Fitting an antibody to a DUF695 domain protein

How does an antibody grip a surface that water already serves well? The site on our target, a DUF695 domain-containing protein from Curvibacter sp. PAE-UM, combines a strand with accessible backbone, a neighboring helix and several loops. Charged side chains lie among hydrophobic ones, so a binder must cover the greasy patches while offering partners to the polar groups it takes out of water.

The structures and outcomes here are all computed, and none comes from a laboratory measurement.

Target sequence: MATLVSAAAATEYPEGKQKWLVLERQGAKLPEIVTVLATLPAPEVRARFPVLLQVLWGYAPLANGLPTEEEIARGRDLYANLDRIFGQGGIYAMSRTGAGGRTMYYYVANPGSHAEALRQYFDSLPPTSVKVTKHSDPEWNSIRDVLNGVN

Starting antibody variable domains: VH: QVQLVQSGAEVKKPGASVKVSCKASGYDFLFYDINWVRQATGQGLEWMGGMDPFTGETGYAQKFQGRVTMTTNTAISTAYMELSSLRSEDTAVYYCVRRVYLYSSEYGDRNKQPWGQGTLVTVSS VL: QSVLTQPPSASGTPGQRVTISCSGSSSLNDEADFSWYQQLPGTAPKLLIYSDKYRPSGVPDRFSGSKSGTSASLAIGGLQSEDEADYYCAARDSSGPFNQVFGGGTRLTVL

Here is the predicted structure of the unmutated complex.
Amino acid sequence: MATLVSAAAATEYPEGKQKWLVLERQGAKLPEIVTVLATLPAPEVRARFPVLLQVLWGYAPLANGLPTEEEIARGRDLYANLDRIFGQGGIYAMSRTGAGGRTMYYYVANPGSHAEALRQYFDSLPPTSVKVTKHSDPEWNSIRDVLNGVN
Amino acid sequence: QVQLVQSGAEVKKPGASVKVSCKASGYDFLFYDINWVRQATGQGLEWMGGMDPFTGETGYAQKFQGRVTMTTNTAISTAYMELSSLRSEDTAVYYCVRRVYLYSSEYGDRNKQPWGQGTLVTVSS
Amino acid sequence: QSVLTQPPSASGTPGQRVTISCSGSSSLNDEADFSWYQQLPGTAPKLLIYSDKYRPSGVPDRFSGSKSGTSASLAIGGLQSEDEADYYCAARDSSGPFNQVFGGGTRLTVL
């Protein structure tokens, strides 16, 4: 478990209706940047999106494990494409970036309905390390645990 | 070429420990989880646990909790499984294997799932 | 702990279609994904199906997988003598990122 380096580094992102925190944490050996929803959605919203998909994207890191400017730009493209694929069928809840990897957390209602579009998109990419996992998380504990650690 | 190469066969007495190594080559060791699976002679496959070499996180099957430890040496792309307090029923072939994912760009339609060749551990009194 | 139940044996003649079932216990999450393995005598297992229905490169399309709730099925069409092997289902359930369980295996005989 990575230790939170500074609660003072937590910054609410001022984007639209969703508020975000950006945390810099000290991971096991290297820093980690976490972008996470500042508050959990209402229980009835969470119940509609009970499945957590984690998409891990590998990148060529700097010495401190963080991405170059080029890798950051590529990450924005990845997010834009995932956002388009999930549409209203999923909620982007968090990303974790560090040690050569970025993991994006999407809560989805029905992972099967996105499977083919995800495969087609990932297959279209140049040689790139991508892996996807899923598991049931109806209480959004993966997000709740991060938010609890801020305090 | 993607490969998992395990250490050689071991003969142990009850109560001892064994540590099996699994050296990976041909892929990014940190990017993929390693599972350990065993198979007693004439028996089925039994999942023992898995490890994420990127984070160091592990998950063990309840049956082995308290007796198994999975570690890595990332500098040499090697995973280890140590099983303690050995009993005769621990006699089995032990495999390391790269984890199956919902999707993996390297694993999907291009590469077969790599398994180690297996390590026979014999526990006899 | 989740359990996967397979018939201990199955058989068919060359050219036939054989189906091997895999029934998950009630503790298996309905979001579990299934994989299938073939094990020839004296060899390590080989992945045939992942994520319920997808084949790795090099696996013939006469092998197919499906899922219904917490149960899975492997179908082998156009049965051939080299298909005689042990077949295992496996599932990742829901309790954490590493949890996995194997079925007890099915010995397929080609008559």

Numbering runs sequentially along each chain rather than by an antibody scheme, and antibody residues are marked heavy or light.

In the starting model, the third heavy loop, CDR-H3, lies along the target strand. Heavy L102 and Y103 form backbone hydrogen bonds with target V132, and heavy S105 does so with target V130. Each variant is made from the best design so far, the current lead, and compared with it.

What would you expect from light S94→F, in CDR-L3?

Result: Expect weaker binding. The serine only grazes target H135 and S136, and with phenylalanine the antibody cannot be placed reliably. The ring may be awkward to accommodate, but there are no dependable new contacts to inspect. We keep the starting design.

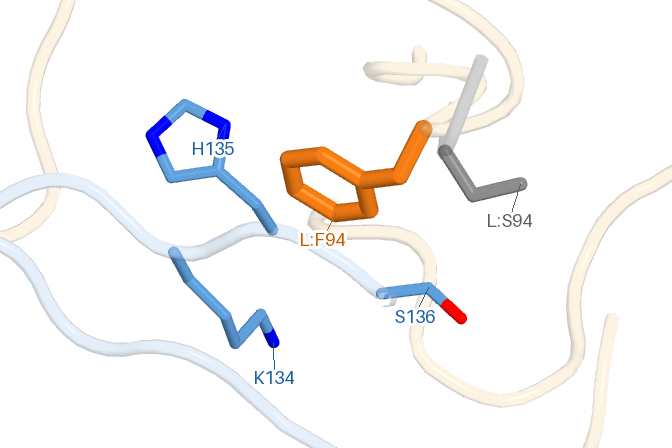
Light S94→F beside target K134, H135 and S136, with the old side chain gray, the new one orange and target residues blue. Here and below, any dashes link polar atoms that lie close in one sampled model; the description keeps to bonds found in a majority of the models.

Does heavy F31→G + Y101→N leave binding better or worse?

Result: Worse, by prediction. Heavy F31, in CDR-H1, rests against target L56, G58, S129 and K131, while heavy Y101 lies against target K131 and T133 and hydrogen-bonds to that lysine. Without the rings, the binding arrangement becomes uncertain. Lost contact surface is a plausible cause, though we cannot divide the blame. Both changes are dropped.

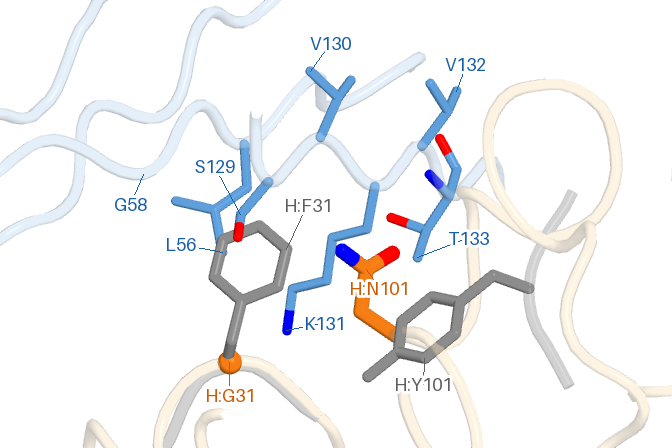
Heavy F31→G + Y101→N laid onto the earlier pose, with target L56, G58 and S129 through T133.

Where does heavy L102→F + S104→R land relative to the current lead?

Result: Below it, as modelled. Heavy L102 sits against target V132 and K134, and heavy S104 brushes target V130 and K131. The variant has no trustworthy placement. Larger side chains may crowd the paired backbones, and either change could be responsible. The lead stands.

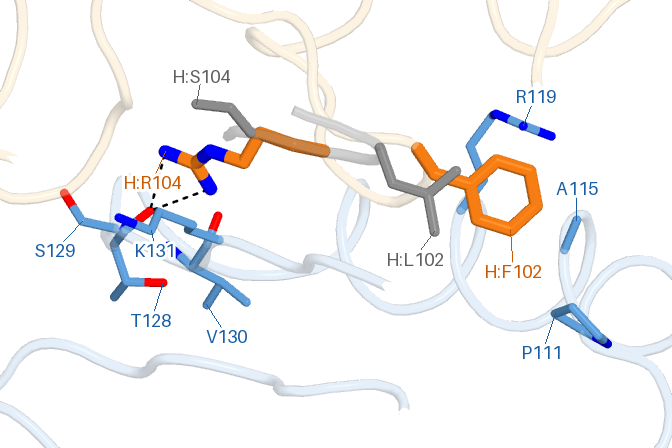
Heavy L102→F + S104→R with target P111, A115, R119 and T128 through K131.

What is the likely effect of heavy Y103→D?

Result: A predicted loss in binding. The tyrosine spans helix and strand, contacting target R119, F122, V130 and V132 and hydrogen-bonding to target D123. With aspartate, no convincing complex emerges. A short acid presumably leaves the hydrophobic patch uncovered and may repel target D123. We keep the tyrosine.

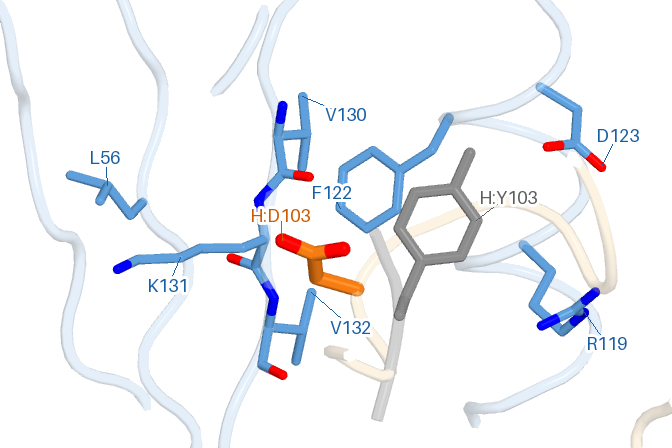
Heavy Y103→D laid onto the earlier pose, with target residues including R119, F122, D123, V130 and V132.

What would you expect from heavy L30→R, in CDR-H1?

Result: Expect stronger binding, probably. The leucine has no lasting target contact, whereas arginine hydrogen-bonds to the backbone of target A99. A long hydrogen-bond donor seems well suited to reaching this loop, although heavy L102 loses its contact with target K134. This variant becomes the current lead.

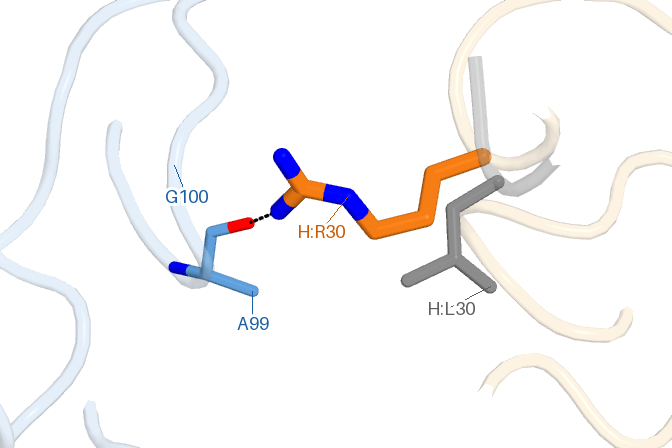
Heavy L30→R with target A99 and G100.

Tell me whether heavy D28→R + E106→D binds better or worse than that lead.

Result: Better, in the prediction. Heavy D28 only skims target S129, but arginine reaches the backbone of target Y59. Heavy E106 has no regular partner, while the shorter aspartate hydrogen-bonds to target S129. Elsewhere, heavy Y32 meets target K131 and light S94 gains a backbone bond to target S136, while heavy S105 releases target T128 and light E31 leaves target S136. Either change could supply the gain, and both go forward.

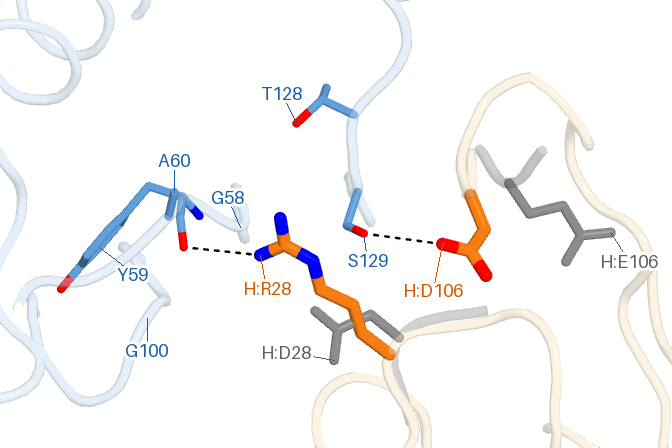
Heavy D28→R + E106→D with target G58, Y59, A60, G100, T128 and S129.

Where does heavy Y107→S + R110→E, in CDR-H3, land?

Result: Below the current lead in predicted binding. Heavy Y107 touches target P127 and shares a backbone bond with target T128, and heavy R110 forms a salt bridge with target D123. Neither replacement holds a contact, and heavy R28 loses its bond to target Y59 amid other shifts. Swapping a positive charge for a negative one near an aspartate is a natural suspect, but it is not tested alone. Neither change is kept.

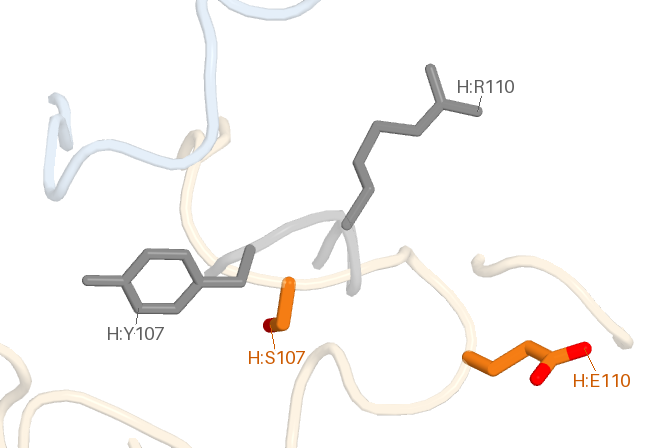
Heavy Y107→S + R110→E, with the old binder laid onto the new pose.

What is the likely effect of heavy F54→N, in CDR-H2?

Result: A gain in computed binding. Phenylalanine leans on target A99, while asparagine makes no persistent contact, so the contacts do not explain the improvement. The change joins the lead.

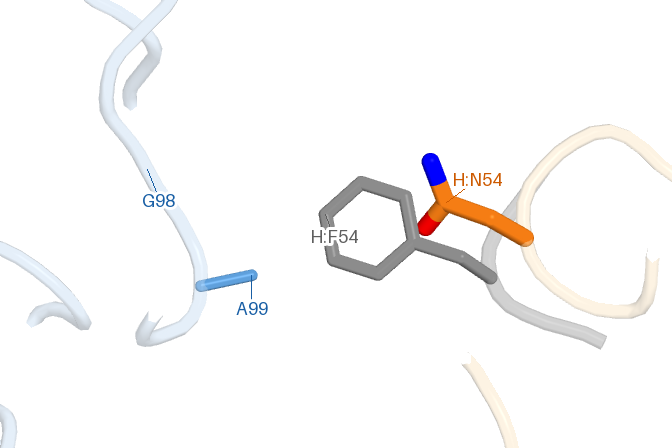
Heavy F54→N with target G98 and A99.

What would you expect if light S94→F were applied to this newer lead?

Result: Expect weaker binding. Here the serine has no stable contact, and phenylalanine settles against target K134, H135 and S136. Those added contacts leave the loss unexplained, and they remind us that touching more of the target need not help. Serine stays.

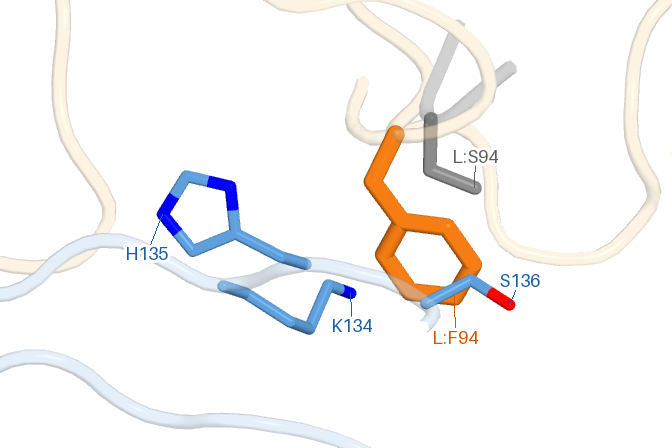
Light S94→F with target K134, H135 and S136.

Is binding better or worse with heavy L102→T?

Result: Far worse, as predicted. Leucine lies against target V132 and pairs with its backbone. Threonine maintains neither interaction, and the antibody adopts a different pose. Although every residue has a backbone, its side chain influences where that backbone sits, and leucine's shape may help hold this one in register. The change is discarded.

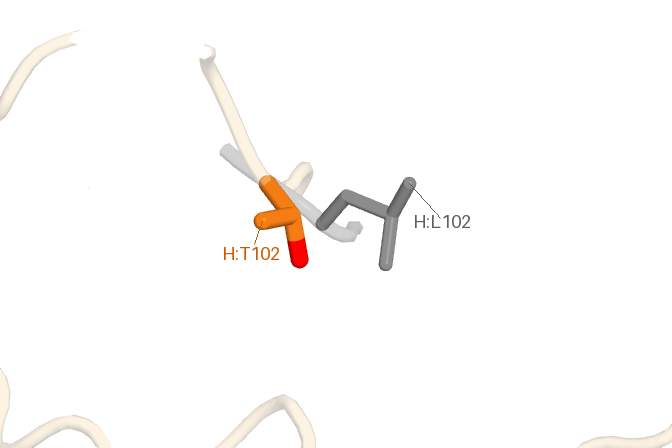
Heavy L102→T, with the old binder laid onto the new pose.

Where does heavy Y107→G land relative to the current lead?

Result: Above it, by computation. In this lead the tyrosine contacts target T128, whereas glycine only brushes target P127 and T128. Glycine's flexibility may let the loop turn more comfortably. The ring appears dispensable, which adds to our suspicion of heavy R110→E in the earlier pair, though serine and glycine need not behave alike. We carry glycine forward.

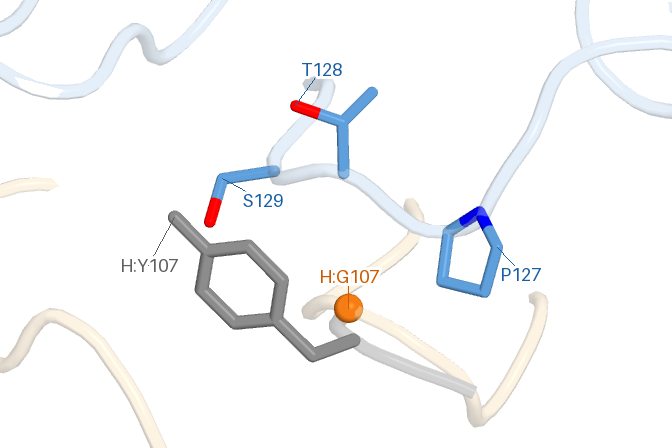
Heavy Y107→G with target P127, T128 and S129.

What is the likely effect of heavy R99→H, near the base of CDR-H3?

Result: A large loss in predicted binding. Arginine scarcely reaches target T133, and histidine has no consistent contact. Farther along the loop, heavy R110 loses its hydrogen bond to the backbone of target D123. So large an effect from so marginal a contact suggests that heavy R99 supports the loop's shape. Arginine remains.

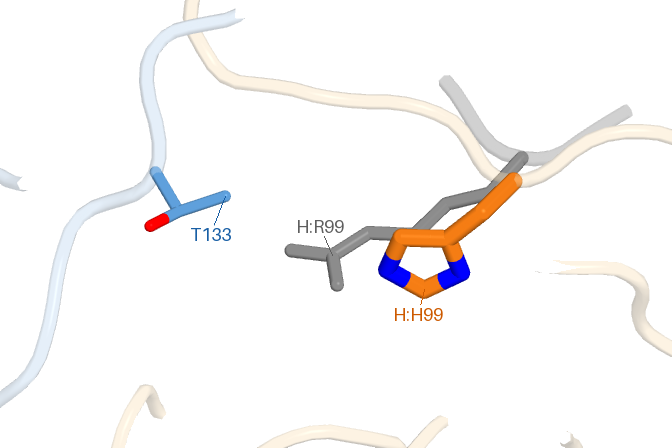
Heavy R99→H with target T133.

What would you expect from heavy L102→I + S105→V?

Result: Expect much weaker binding. Both positions keep their backbone pairing, and isoleucine extends its contact from target V132 to T133 and K134. Valine, however, lacks the hydroxyl that bonds to the backbone of target T128. Heavy R110 also loses its bond to the backbone of target D123, while light Y50 gains one to target R119. The missing hydroxyl could matter, as could isoleucine's branching near the backbone, a feature it shares with threonine. We cannot separate these effects, and keep neither change.

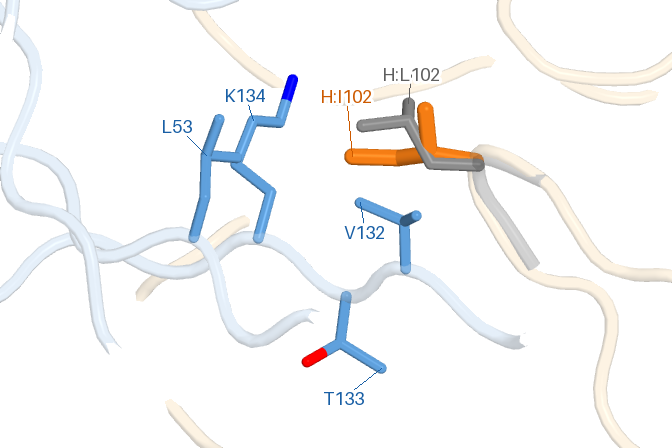
Heavy L102→I with target L53, V132, T133 and K134.

Tell me whether heavy S104→N + light S94→F leaves binding better or worse.

Result: Worse, in the model. At heavy 104, asparagine touches target V130 and K131 as lightly as serine does. At light 94, contact moves from target H135 to K134, and heavy R110 loses a hydrogen bond to the backbone of target L125. Since the phenylalanine is unfavorable alone in earlier leads, we learn little about the asparagine. The lead is unchanged.

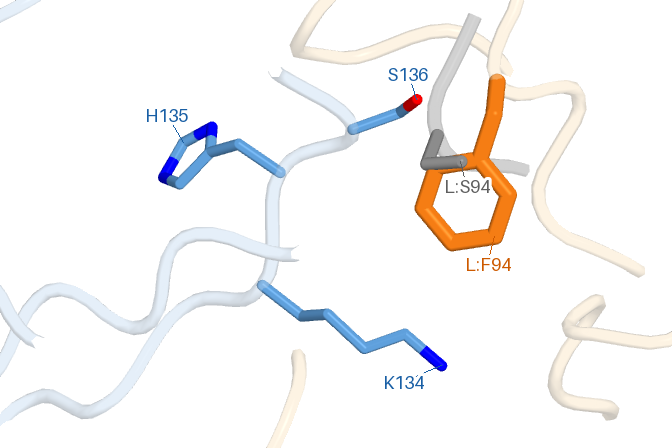
Light S94→F shown with target K134, H135 and S136.

The best design overall carries heavy D28→R + L30→R + F54→N + E106→D + Y107→G, with the light chain unchanged. Its predicted binding is far better than that of the starting design, and its interface is modelled with confidence.

Final sequence: VH: QVQLVQSGAEVKKPGASVKVSCKASGYRFRFYDINWVRQATGQGLEWMGGMDPNTGETGYAQKFQGRVTMTTNTAISTAYMELSSLRSEDTAVYYCVRRVYLYSSDGGDRNKQPWGQGTLVTVSS VL: QSVLTQPPSASGTPGQRVTISCSGSSSLNDEADFSWYQQLPGTAPKLLIYSDKYRPSGVPDRFSGSKSGTSASLAIGGLQSEDEADYYCAARDSSGPFNQVFGGGTRLTVL

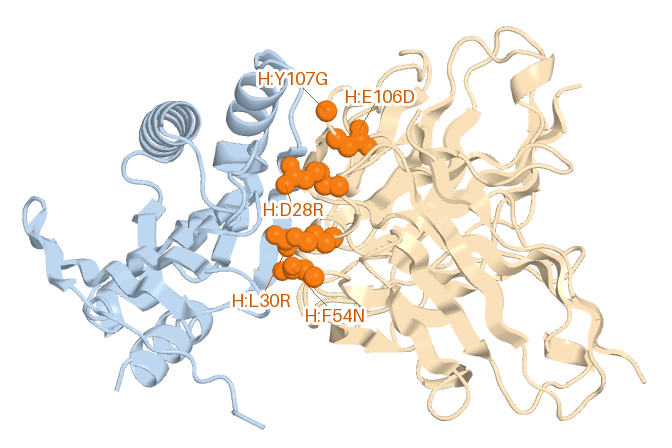
The whole final complex, with the target pale blue, the antibody pale orange and side chains that differ from the start as orange spheres.

What, then, does this target want? The predictions favor a CDR-H3 paired with the backbone of target V130 and V132, with leucine at heavy 102, a tyrosine spanning strand and helix at heavy 103, and a small hydroxyl at heavy 105. They favor aromatic rings at heavy 31 and 101 around target K131, and arginine at heavy 110 opposite target D123. Long donors at heavy 28 and 30 reach the backbone of the target loops, and aspartate is retained at heavy 106. Among these positions, only heavy 30, 102 and 103 are tested singly. The light chain adds a salt bridge from D33 to target K134 and contacts from Y54 to target E116 and R119, though neither position is varied.

The predictions also favor asparagine at heavy 54 and glycine at heavy 107 over the original rings, and arginine at heavy 99 despite its faint contact. They argue against phenylalanine at light 94, acids near target D123, stripping out the central aromatic rings, and bulkier or beta-branched replacements along the paired stretch of CDR-H3.